The target is a ubiquitin-like domain-containing protein from Mesangiospermae, possibly a single domain of it.

Target sequence: MRKRLMQAMYIRVKRNKTTYFIQCDPTETTLSIKQKLHSLVDQPPGNQQLILLATTEVVLDDSKTLADQKVENDAVVALTLRKGFVLL

Starting minibinder, the first reference: SEAAEAKRLRKELKRVAKRLNAVAQELDEEDTQYSPVSPEMRSPPVLTQVLEEVTRELARLEAKRAARNQ

The predicted pose of the binder on its target:
């Protein structure tokens, strides 16, 4: 009997003081992740920027998959929101 | 059922995260808050793994509080 994680994974999305755990899979795009976050942070994907916090900080591209961008299980991803942009 | 197990796990995760948030605030350590679990998180293996991680972090904070209150 073999036990494997078959596409089910999660990431930690951090915004300010809050961590959101988001279930996802490696073949899913960054845009798909932003769509899941829409209801949690009440902001559409166009107002979101996701930054992978690895050895270096990498801004995630909406059209690329998590696997293409080397986002792994339990990865830490920062979320920034454009709403402050309008006020600036 | 899988749906019922996921619901039970989400409920437990919500409870543990709330307790973690309270202890973290009491210690004035790491302004770290854990949001309520999204209904979209439906995989029991994923929920179990997240619950284990949050529970481990809670145990760490509780031990820190206990040592501080010595």
């Amino acid at each position: 009997m073999r036990k494997r994680l078959m596409q089910a994974m999660y990431i930690r999305v951090k915004r300010n003081k809050t961590t959101y755990f988001i279930q996802c899979d490696p073949t899913e795009t960054t845009l798909s992740i932003k769509q899941k976050l829409h209801s949690l942070v009440d902001q559409p994907p166009g107002n979101q920027q996701l930054i992978l916090l690895a050895t270096t900080e990498v801004v995630l591209d909406d059209s690329k998959t998590l696997a293409d961008q080397k986002v792994e299980n339990d990865a830490v991803v920062a979320l920034t929101l454009r709403k402050g942009f309008v006020l600036l | 059922s899988e749906a019922a197990e996921a619901k039970r796990l989400r409920k437990e995760l919500k409870r543990v995260a709330k307790r973690l948030n309270a202890v973290a605030q009491e210690l004035d350590e790491e302004d770290t808050q854990y949001s309520p679990v999204s209904p979209e998180m439906r995989s029991p293996p994923v929920l179990t793994q997240v619950l284990e991680e949050v529970t481990r972090e809670l145990a760490r904070l509780e031990a820190k509080r206990a040592a501080r209150n010595q």

Every structure and every change in binding described here comes from a computational prediction for that variant, and none is measured.

The first mutant combines p.Thr32Tyr and p.Val50His in the binder, and it ranks far worse. In the reference, loop residue Thr32 only grazes the target's Lys17, while Val50, on the binder's second helix, rests against the target's Tyr10 and Phe21. The mutant cannot be placed reliably on the target, so there are no new contacts to read. A polar imidazole may suit that aromatic surface poorly, but its effect cannot be separated from that of the bulky tyrosine.

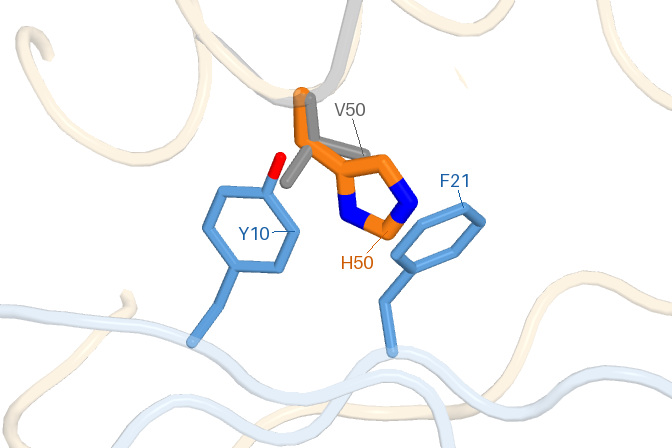
The p.Val50His substitution, laid onto the earlier pose near target Tyr10 and Phe21, with the old side chain gray, the new one orange and target residues blue. The close-ups each come from a single predicted structure, whose polar contacts are dashed; the text counts only contacts that most of the models share.

With p.Val54Glu alone, predicted affinity falls sharply. Val54 lies a helical turn beyond Val50 and also touches the target's Phe21. Again no trustworthy pose emerges. The likely problem is that a carboxylate must shed water to sit against a phenyl ring, which offers little in return. The starting design remains the reference.

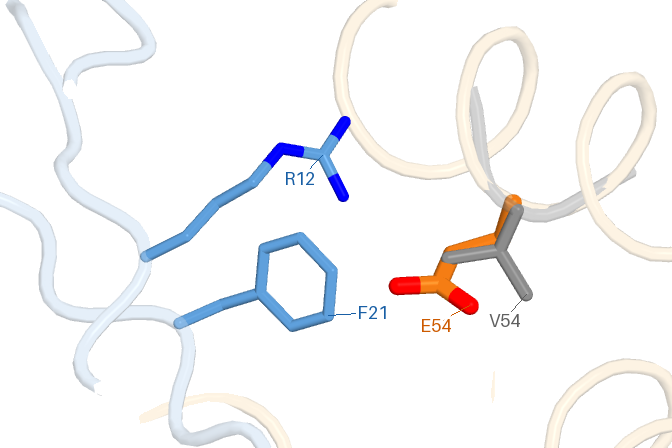
The p.Val54Glu substitution beside target Arg12 and Phe21.

A charge reversal on the same helix, p.Glu53Arg, is computed to be favorable. Glu53 forms a salt bridge with the target's Arg12. Arginine pairs with the target's Asp74 instead and lays its long side chain against target Arg12 and Phe21. The new pairing and added packing appear to offset the cost of bringing like charges together. This mutant becomes the reference.

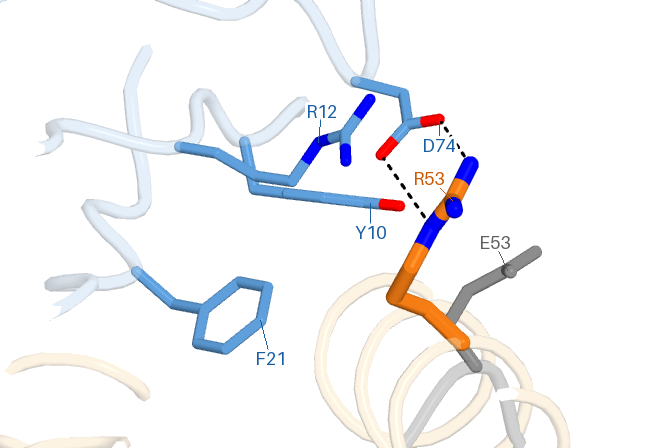
The p.Glu53Arg substitution among target Tyr10, Arg12, Phe21 and Asp74.

In the binder's strand, p.Gln33His and p.Ser35Ile together make the modelled interaction much stronger. His33 preserves the backbone hydrogen bonds to target Lys17 and Thr19 and now leans on Thr18. Ser35 already pairs with the backbone of target Thr19 and touches Tyr20; Ile35 adds contact with target Thr18 and a backbone bond to Phe21. Longer pairing between the binder and target strands is a plausible explanation, although neither substitution is tested alone. Both are carried forward.

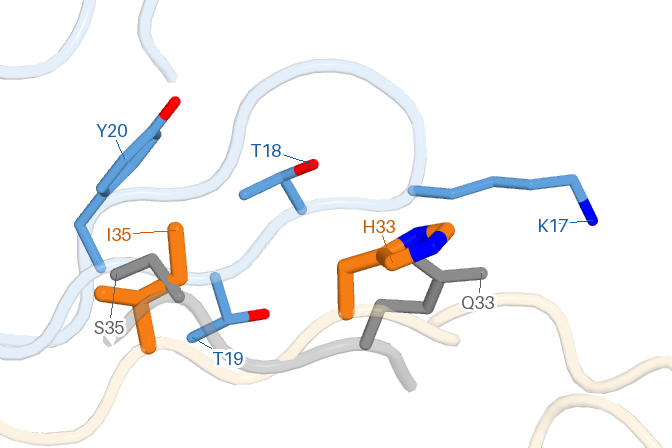
The p.Ser35Ile and p.Gln33His substitutions along target Lys17, Thr18, Thr19 and Tyr20.

The combination of p.Asp28Lys, p.Glu29Asp and p.Val46Pro ranks far below the new reference. In the binder's loop, Asp28 brushes the target's Lys17 and Glu29 hydrogen-bonds to it through the backbone, whereas neither replacement holds a lasting contact. Pro46 meets the same target residues as valine, and His33 gains contact with target Thr19. A lysine may be repelled by Lys17, and proline, which lacks an amide hydrogen, may disturb the second helix.

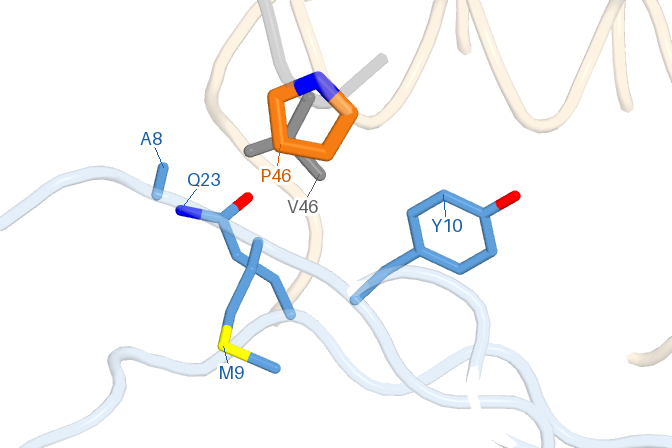
The p.Val46Pro substitution against target Ala8, Met9, Tyr10 and Gln23.

When p.Ile35Asn, p.Met41Arg and p.Arg53His are combined, predicted affinity drops steeply. Of the contacts made by Ile35, asparagine keeps only the backbone pairing with target Thr19. Loop residue Met41 lies across target Phe21, Ile22 and Gln23, but arginine finds no stable partner there. His53 still touches target Arg12 and Phe21 while giving up the bridge to Asp74. With losses at three sites, no single substitution can take the blame.

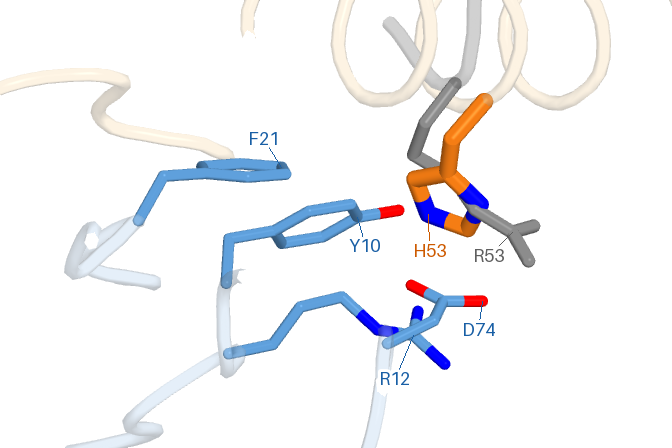
The p.Arg53His substitution near target Tyr10, Arg12, Phe21 and Asp74.

Pairing p.Thr32Glu with p.Pro36Leu weakens the modelled interaction. Position 32 trades a backbone bond with target Lys17 for a salt bridge with target Lys14. In the strand, Pro36 hardly reaches the target's Phe21, but Leu36 contacts target Thr18 and Tyr20 and pairs with Thr19 and Phe21. Those are the partners of binder Ile35 in the reference, which suggests that the strand slips by one residue into a less favorable alignment.

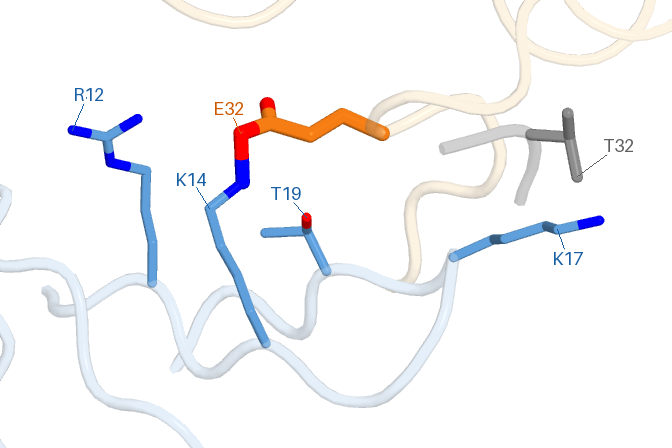
The p.Thr32Glu substitution, with the old binder laid onto the new pose, near target Arg12, Lys14, Lys17 and Thr19.

A mutant carrying p.Thr32Ser, p.Arg42Trp and p.Val54Leu ranks better. Ser32 retains the backbone bond to target Lys17, and Leu54 stays on target Phe21. In the loop, Arg42 offers a backbone bond to target Gln23, whereas Trp42 spreads its ring over both Phe21 and Gln23. Binder Met41 leaves Phe21, but binder Val37 gains a backbone bond to it and settles against target Tyr20 and Phe21. Fuller nonpolar coverage and extended pairing may explain the gain. All three substitutions enter the reference.

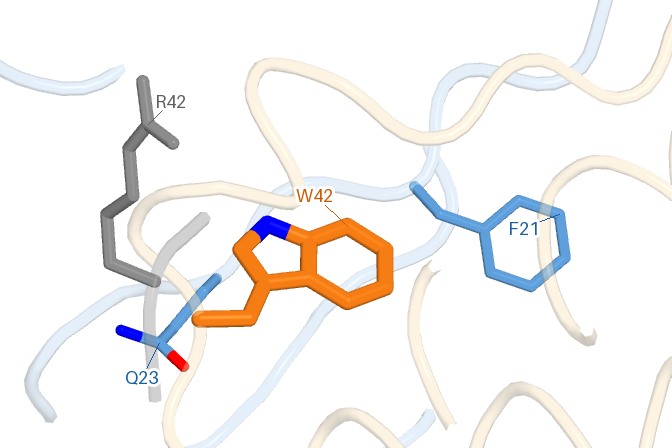
The p.Arg42Trp substitution beside target Phe21 and Gln23.

With p.Glu30Lys and p.Arg53Glu, predicted affinity is essentially unchanged. Either residue at loop position 30 only skims target Asn16 and Lys17. Glu53 gives up arginine's packing and regains the bridge to target Arg12, but sits near the like charge of target Asp74; binder Tyr34 also picks up target Thr19. Position 53 thus lies between opposite charges, which may be why either sign is tolerated here. The reference keeps Glu30 and Arg53.

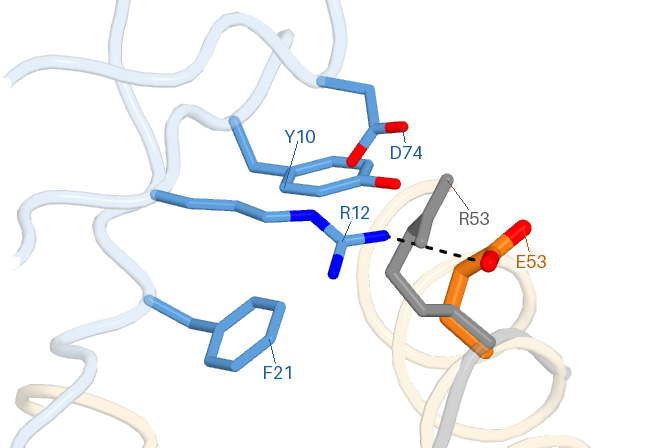
The p.Arg53Glu substitution among target Tyr10, Arg12, Phe21 and Asp74.

Next come p.Glu30Asp and p.Val46Ile, which together rank about level with the reference. Asp30 remains at the fringe, and Ile46 covers target Ala8, Met9, Tyr10 and Gln23 just as valine does. Binder Met41 and Ser43 each lose a hydrogen bond to Gln23 without evident net cost. The site seems to have room for a slightly larger aliphatic group, but neither substitution is adopted.

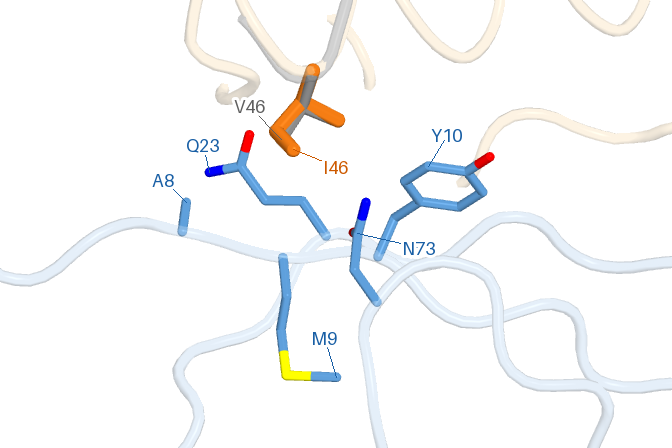
The p.Val46Ile substitution near target Ala8, Met9, Tyr10, Gln23 and Asn73.

Introducing p.Tyr34His and p.Val50Phe is computed to be highly unfavorable. Strand position 34 still touches target Phe21, and position 50 still meets target Tyr10 and Phe21. The differences lie elsewhere: binder Arg53 and Leu54 both lose contact with Phe21, although Trp42 gains target Ile22. The larger ring at position 50 may prop the helix away from the surface, though the histidine could also contribute.

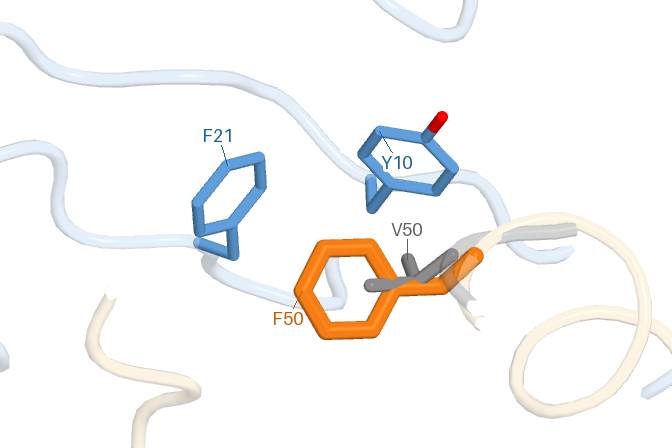
The p.Val50Phe substitution against target Tyr10 and Phe21.

After p.Glu30Tyr and p.Trp42Asn, the modelled interaction is about as strong as before. Tyr30 reaches beyond glutamate's glancing contact to rest on target Asn16 and Lys17, hydrogen-bonding to the former. Asn42 replaces tryptophan's packing with a backbone bond to target Gln23. Binder His33, Tyr34 and Met41 gain contacts, while Asp28 loses its bridge to target Lys17 and Val37 loses its hold on target Tyr20 and its backbone bond to Phe21. Gains and losses apparently cancel, and the reference stands.

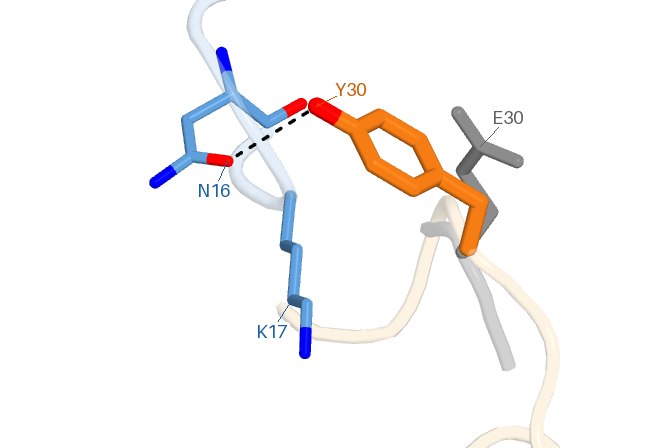
The p.Glu30Tyr substitution beside target Asn16 and Lys17.

The mutant with p.Trp42Leu and p.Gln49Thr ranks much worse. Leu42 reaches target Gln23 but no longer Phe21. On the second helix, Gln49 touches target Tyr10 and hydrogen-bonds to Asn73, and the shorter threonine keeps only the Tyr10 contact. Binder Met41, Val46 and Arg53 also lose contacts with target Gln23, Met9 and Phe21, respectively. Since the previous mutant does without tryptophan, position 49 may matter, but it is not isolated here.

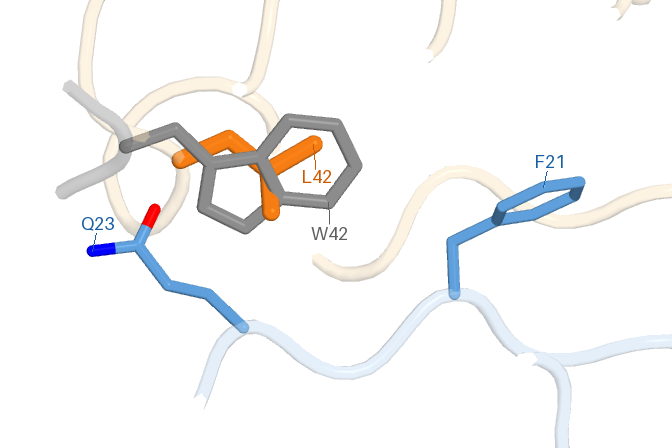
The p.Trp42Leu substitution near target Phe21 and Gln23.

Together, p.Ile35Glu, p.Val37Asp and p.Arg53Lys lower predicted affinity. The backbone pairing survives, but side-chain packing thins. Glu35 loses target Thr18, and Asp37, just past the strand, keeps target Ile22 and Leu40 while no longer resting on Tyr20 and Phe21. Lys53 retains the bridge to target Asp74 and the Phe21 contact but stops packing against Arg12. Placing carboxylates on a largely nonpolar surface is a likely cost.

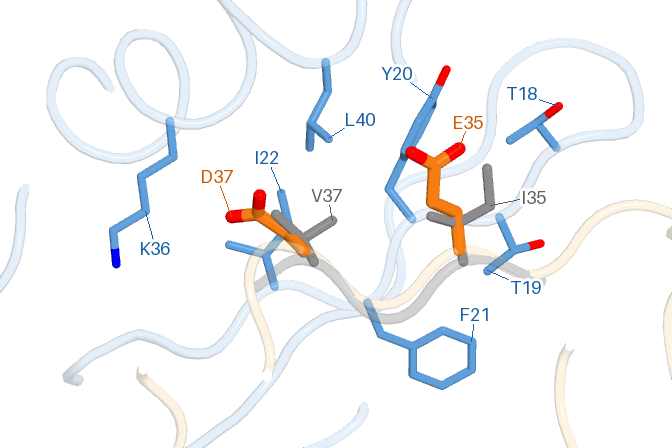
The p.Ile35Glu and p.Val37Asp substitutions near target Thr18, Thr19, Tyr20, Phe21, Ile22, Lys36 and Leu40.

Combining p.His33Gln, p.Trp42Phe and p.Val46Ile leaves the ranking much the same. Gln33 and Ile46 reproduce the contacts of the residues they replace, while Phe42 holds target Gln23 and lets go of Phe21. Position 33 probably works mainly through its backbone, and the full reach of tryptophan seems dispensable in this setting. None of the three is kept.

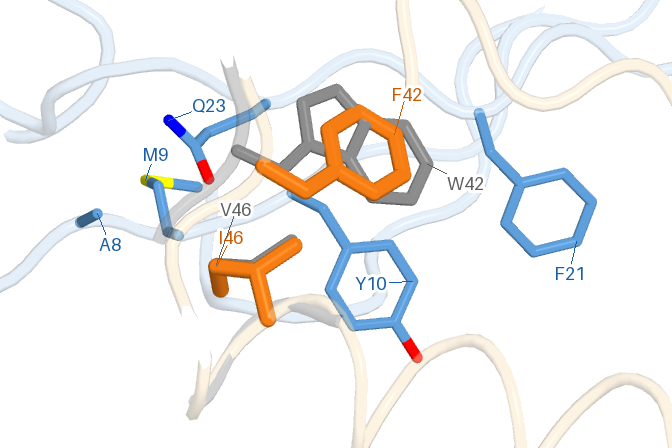
The p.Val46Ile and p.Trp42Phe substitutions among target Ala8, Met9, Tyr10, Phe21 and Gln23.

Three loop substitutions, p.Asp28Gln, p.Ser32Gly and p.Ser43Ala, are jointly computed to be unfavorable. Neutral Gln28 forfeits the salt bridge to target Lys17. Ala43 keeps its backbone bond to target Gln23 but lacks the hydroxyl that gives serine a further bond. Gly32 still pairs with Lys17, though it may make the loop floppier. Polar contacts at the ends of the interface may therefore be worth preserving.

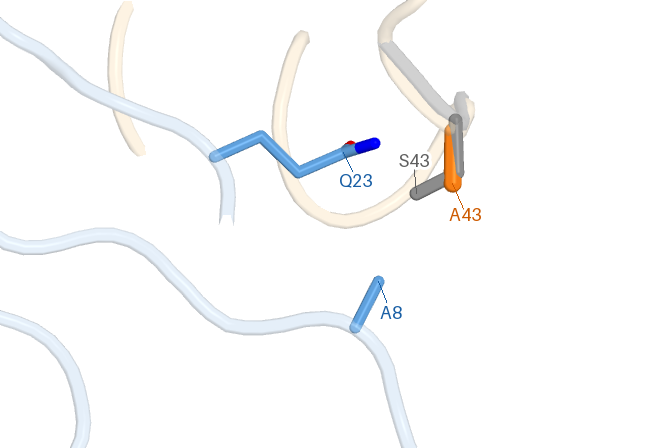
The p.Ser43Ala substitution beside target Ala8 and Gln23.

For p.Glu30Lys, p.Ile35Ala and p.Arg53Lys, predicted affinity holds roughly steady. Lys30 stays peripheral, and Lys53 keeps the bridge to target Asp74 without arginine's packing. Ala35 loses target Thr18, to which binder His33 now hydrogen-bonds, yet it still touches target Tyr20 and pairs with Thr19 and Phe21. That pairing may matter more than isoleucine's bulk. The reference is retained.

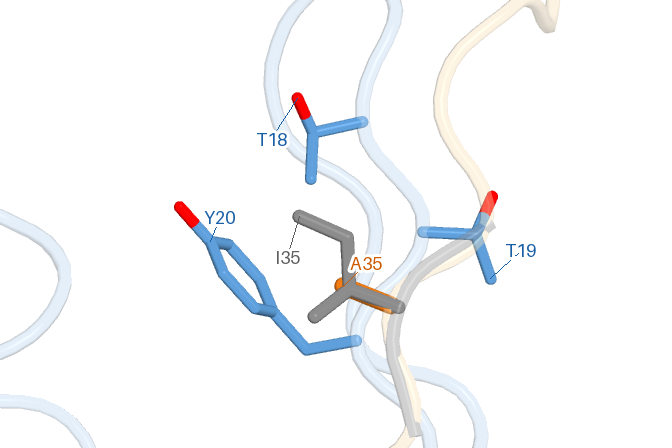
The p.Ile35Ala substitution along target Thr18, Thr19 and Tyr20.

On its own, p.Tyr34Phe makes no appreciable difference to the modelled interaction. Both rings lie against the target's Phe21, so the tyrosine hydroxyl appears to add little. Tyr34 stays.

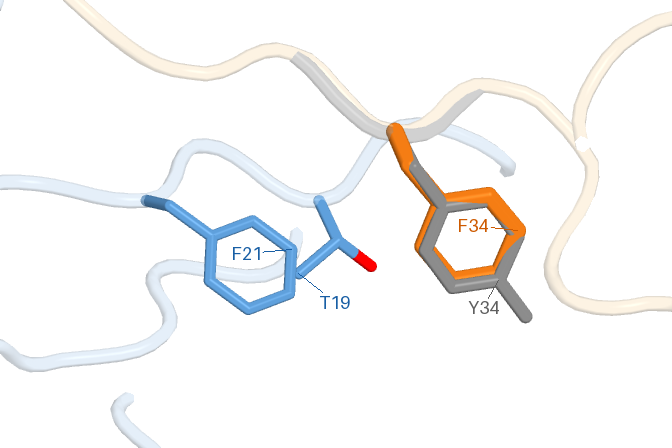
The p.Tyr34Phe substitution near target Thr19 and Phe21.

The best design overall is the eighth mutant, which carries p.Thr32Ser, p.Gln33His, p.Ser35Ile, p.Arg42Trp, p.Glu53Arg and p.Val54Leu. It ranks far above the starting design, and its interface is predicted with confidence.

Final sequence: SEAAEAKRLRKELKRVAKRLNAVAQELDEEDSHYIPVSPEMWSPPVLTQVLERLTRELARLEAKRAARNQ

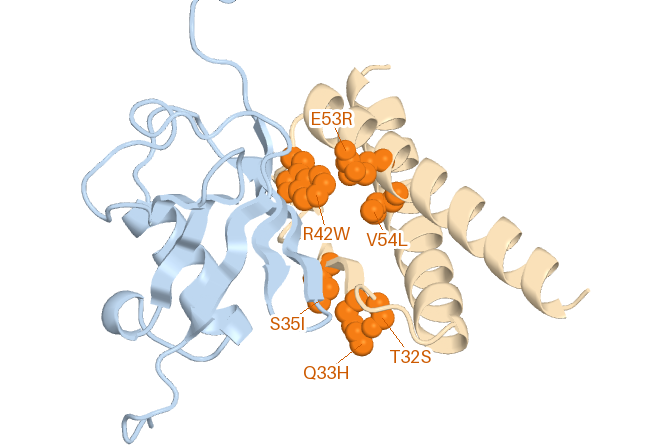
The whole final complex, with the target pale blue, the binder pale orange and the side chains that differ from the start as orange spheres.

Against this target, the predictions favor a binder whose residues 32 to 37 pair, backbone to backbone, with target Lys17, Thr19 and Phe21. Along that stretch they accept histidine or glutamine at 33, tyrosine or phenylalanine at 34, isoleucine or alanine at 35, and valine at 37. They also favor a helix that covers target Tyr10 and Phe21 with aliphatic side chains: valine or isoleucine at 46, valine at 50, and leucine or valine at 54.

Around this core, arginine at binder position 53 combines packing with a bridge to target Asp74, and tryptophan at 42 spans target Phe21 and Gln23, though both can be replaced in some combinations. Binder Asp28, Ser43 and Gln49 supply polar contacts that seem worth keeping, while position 30 is permissive.

The clearest thing to avoid is a carboxylate at 54. Judging from mutants with several substitutions, the predictions also disfavor rings at 50, proline at 46, acidic residues at 35 and 37, and changes that shorten or shift the strand pairing.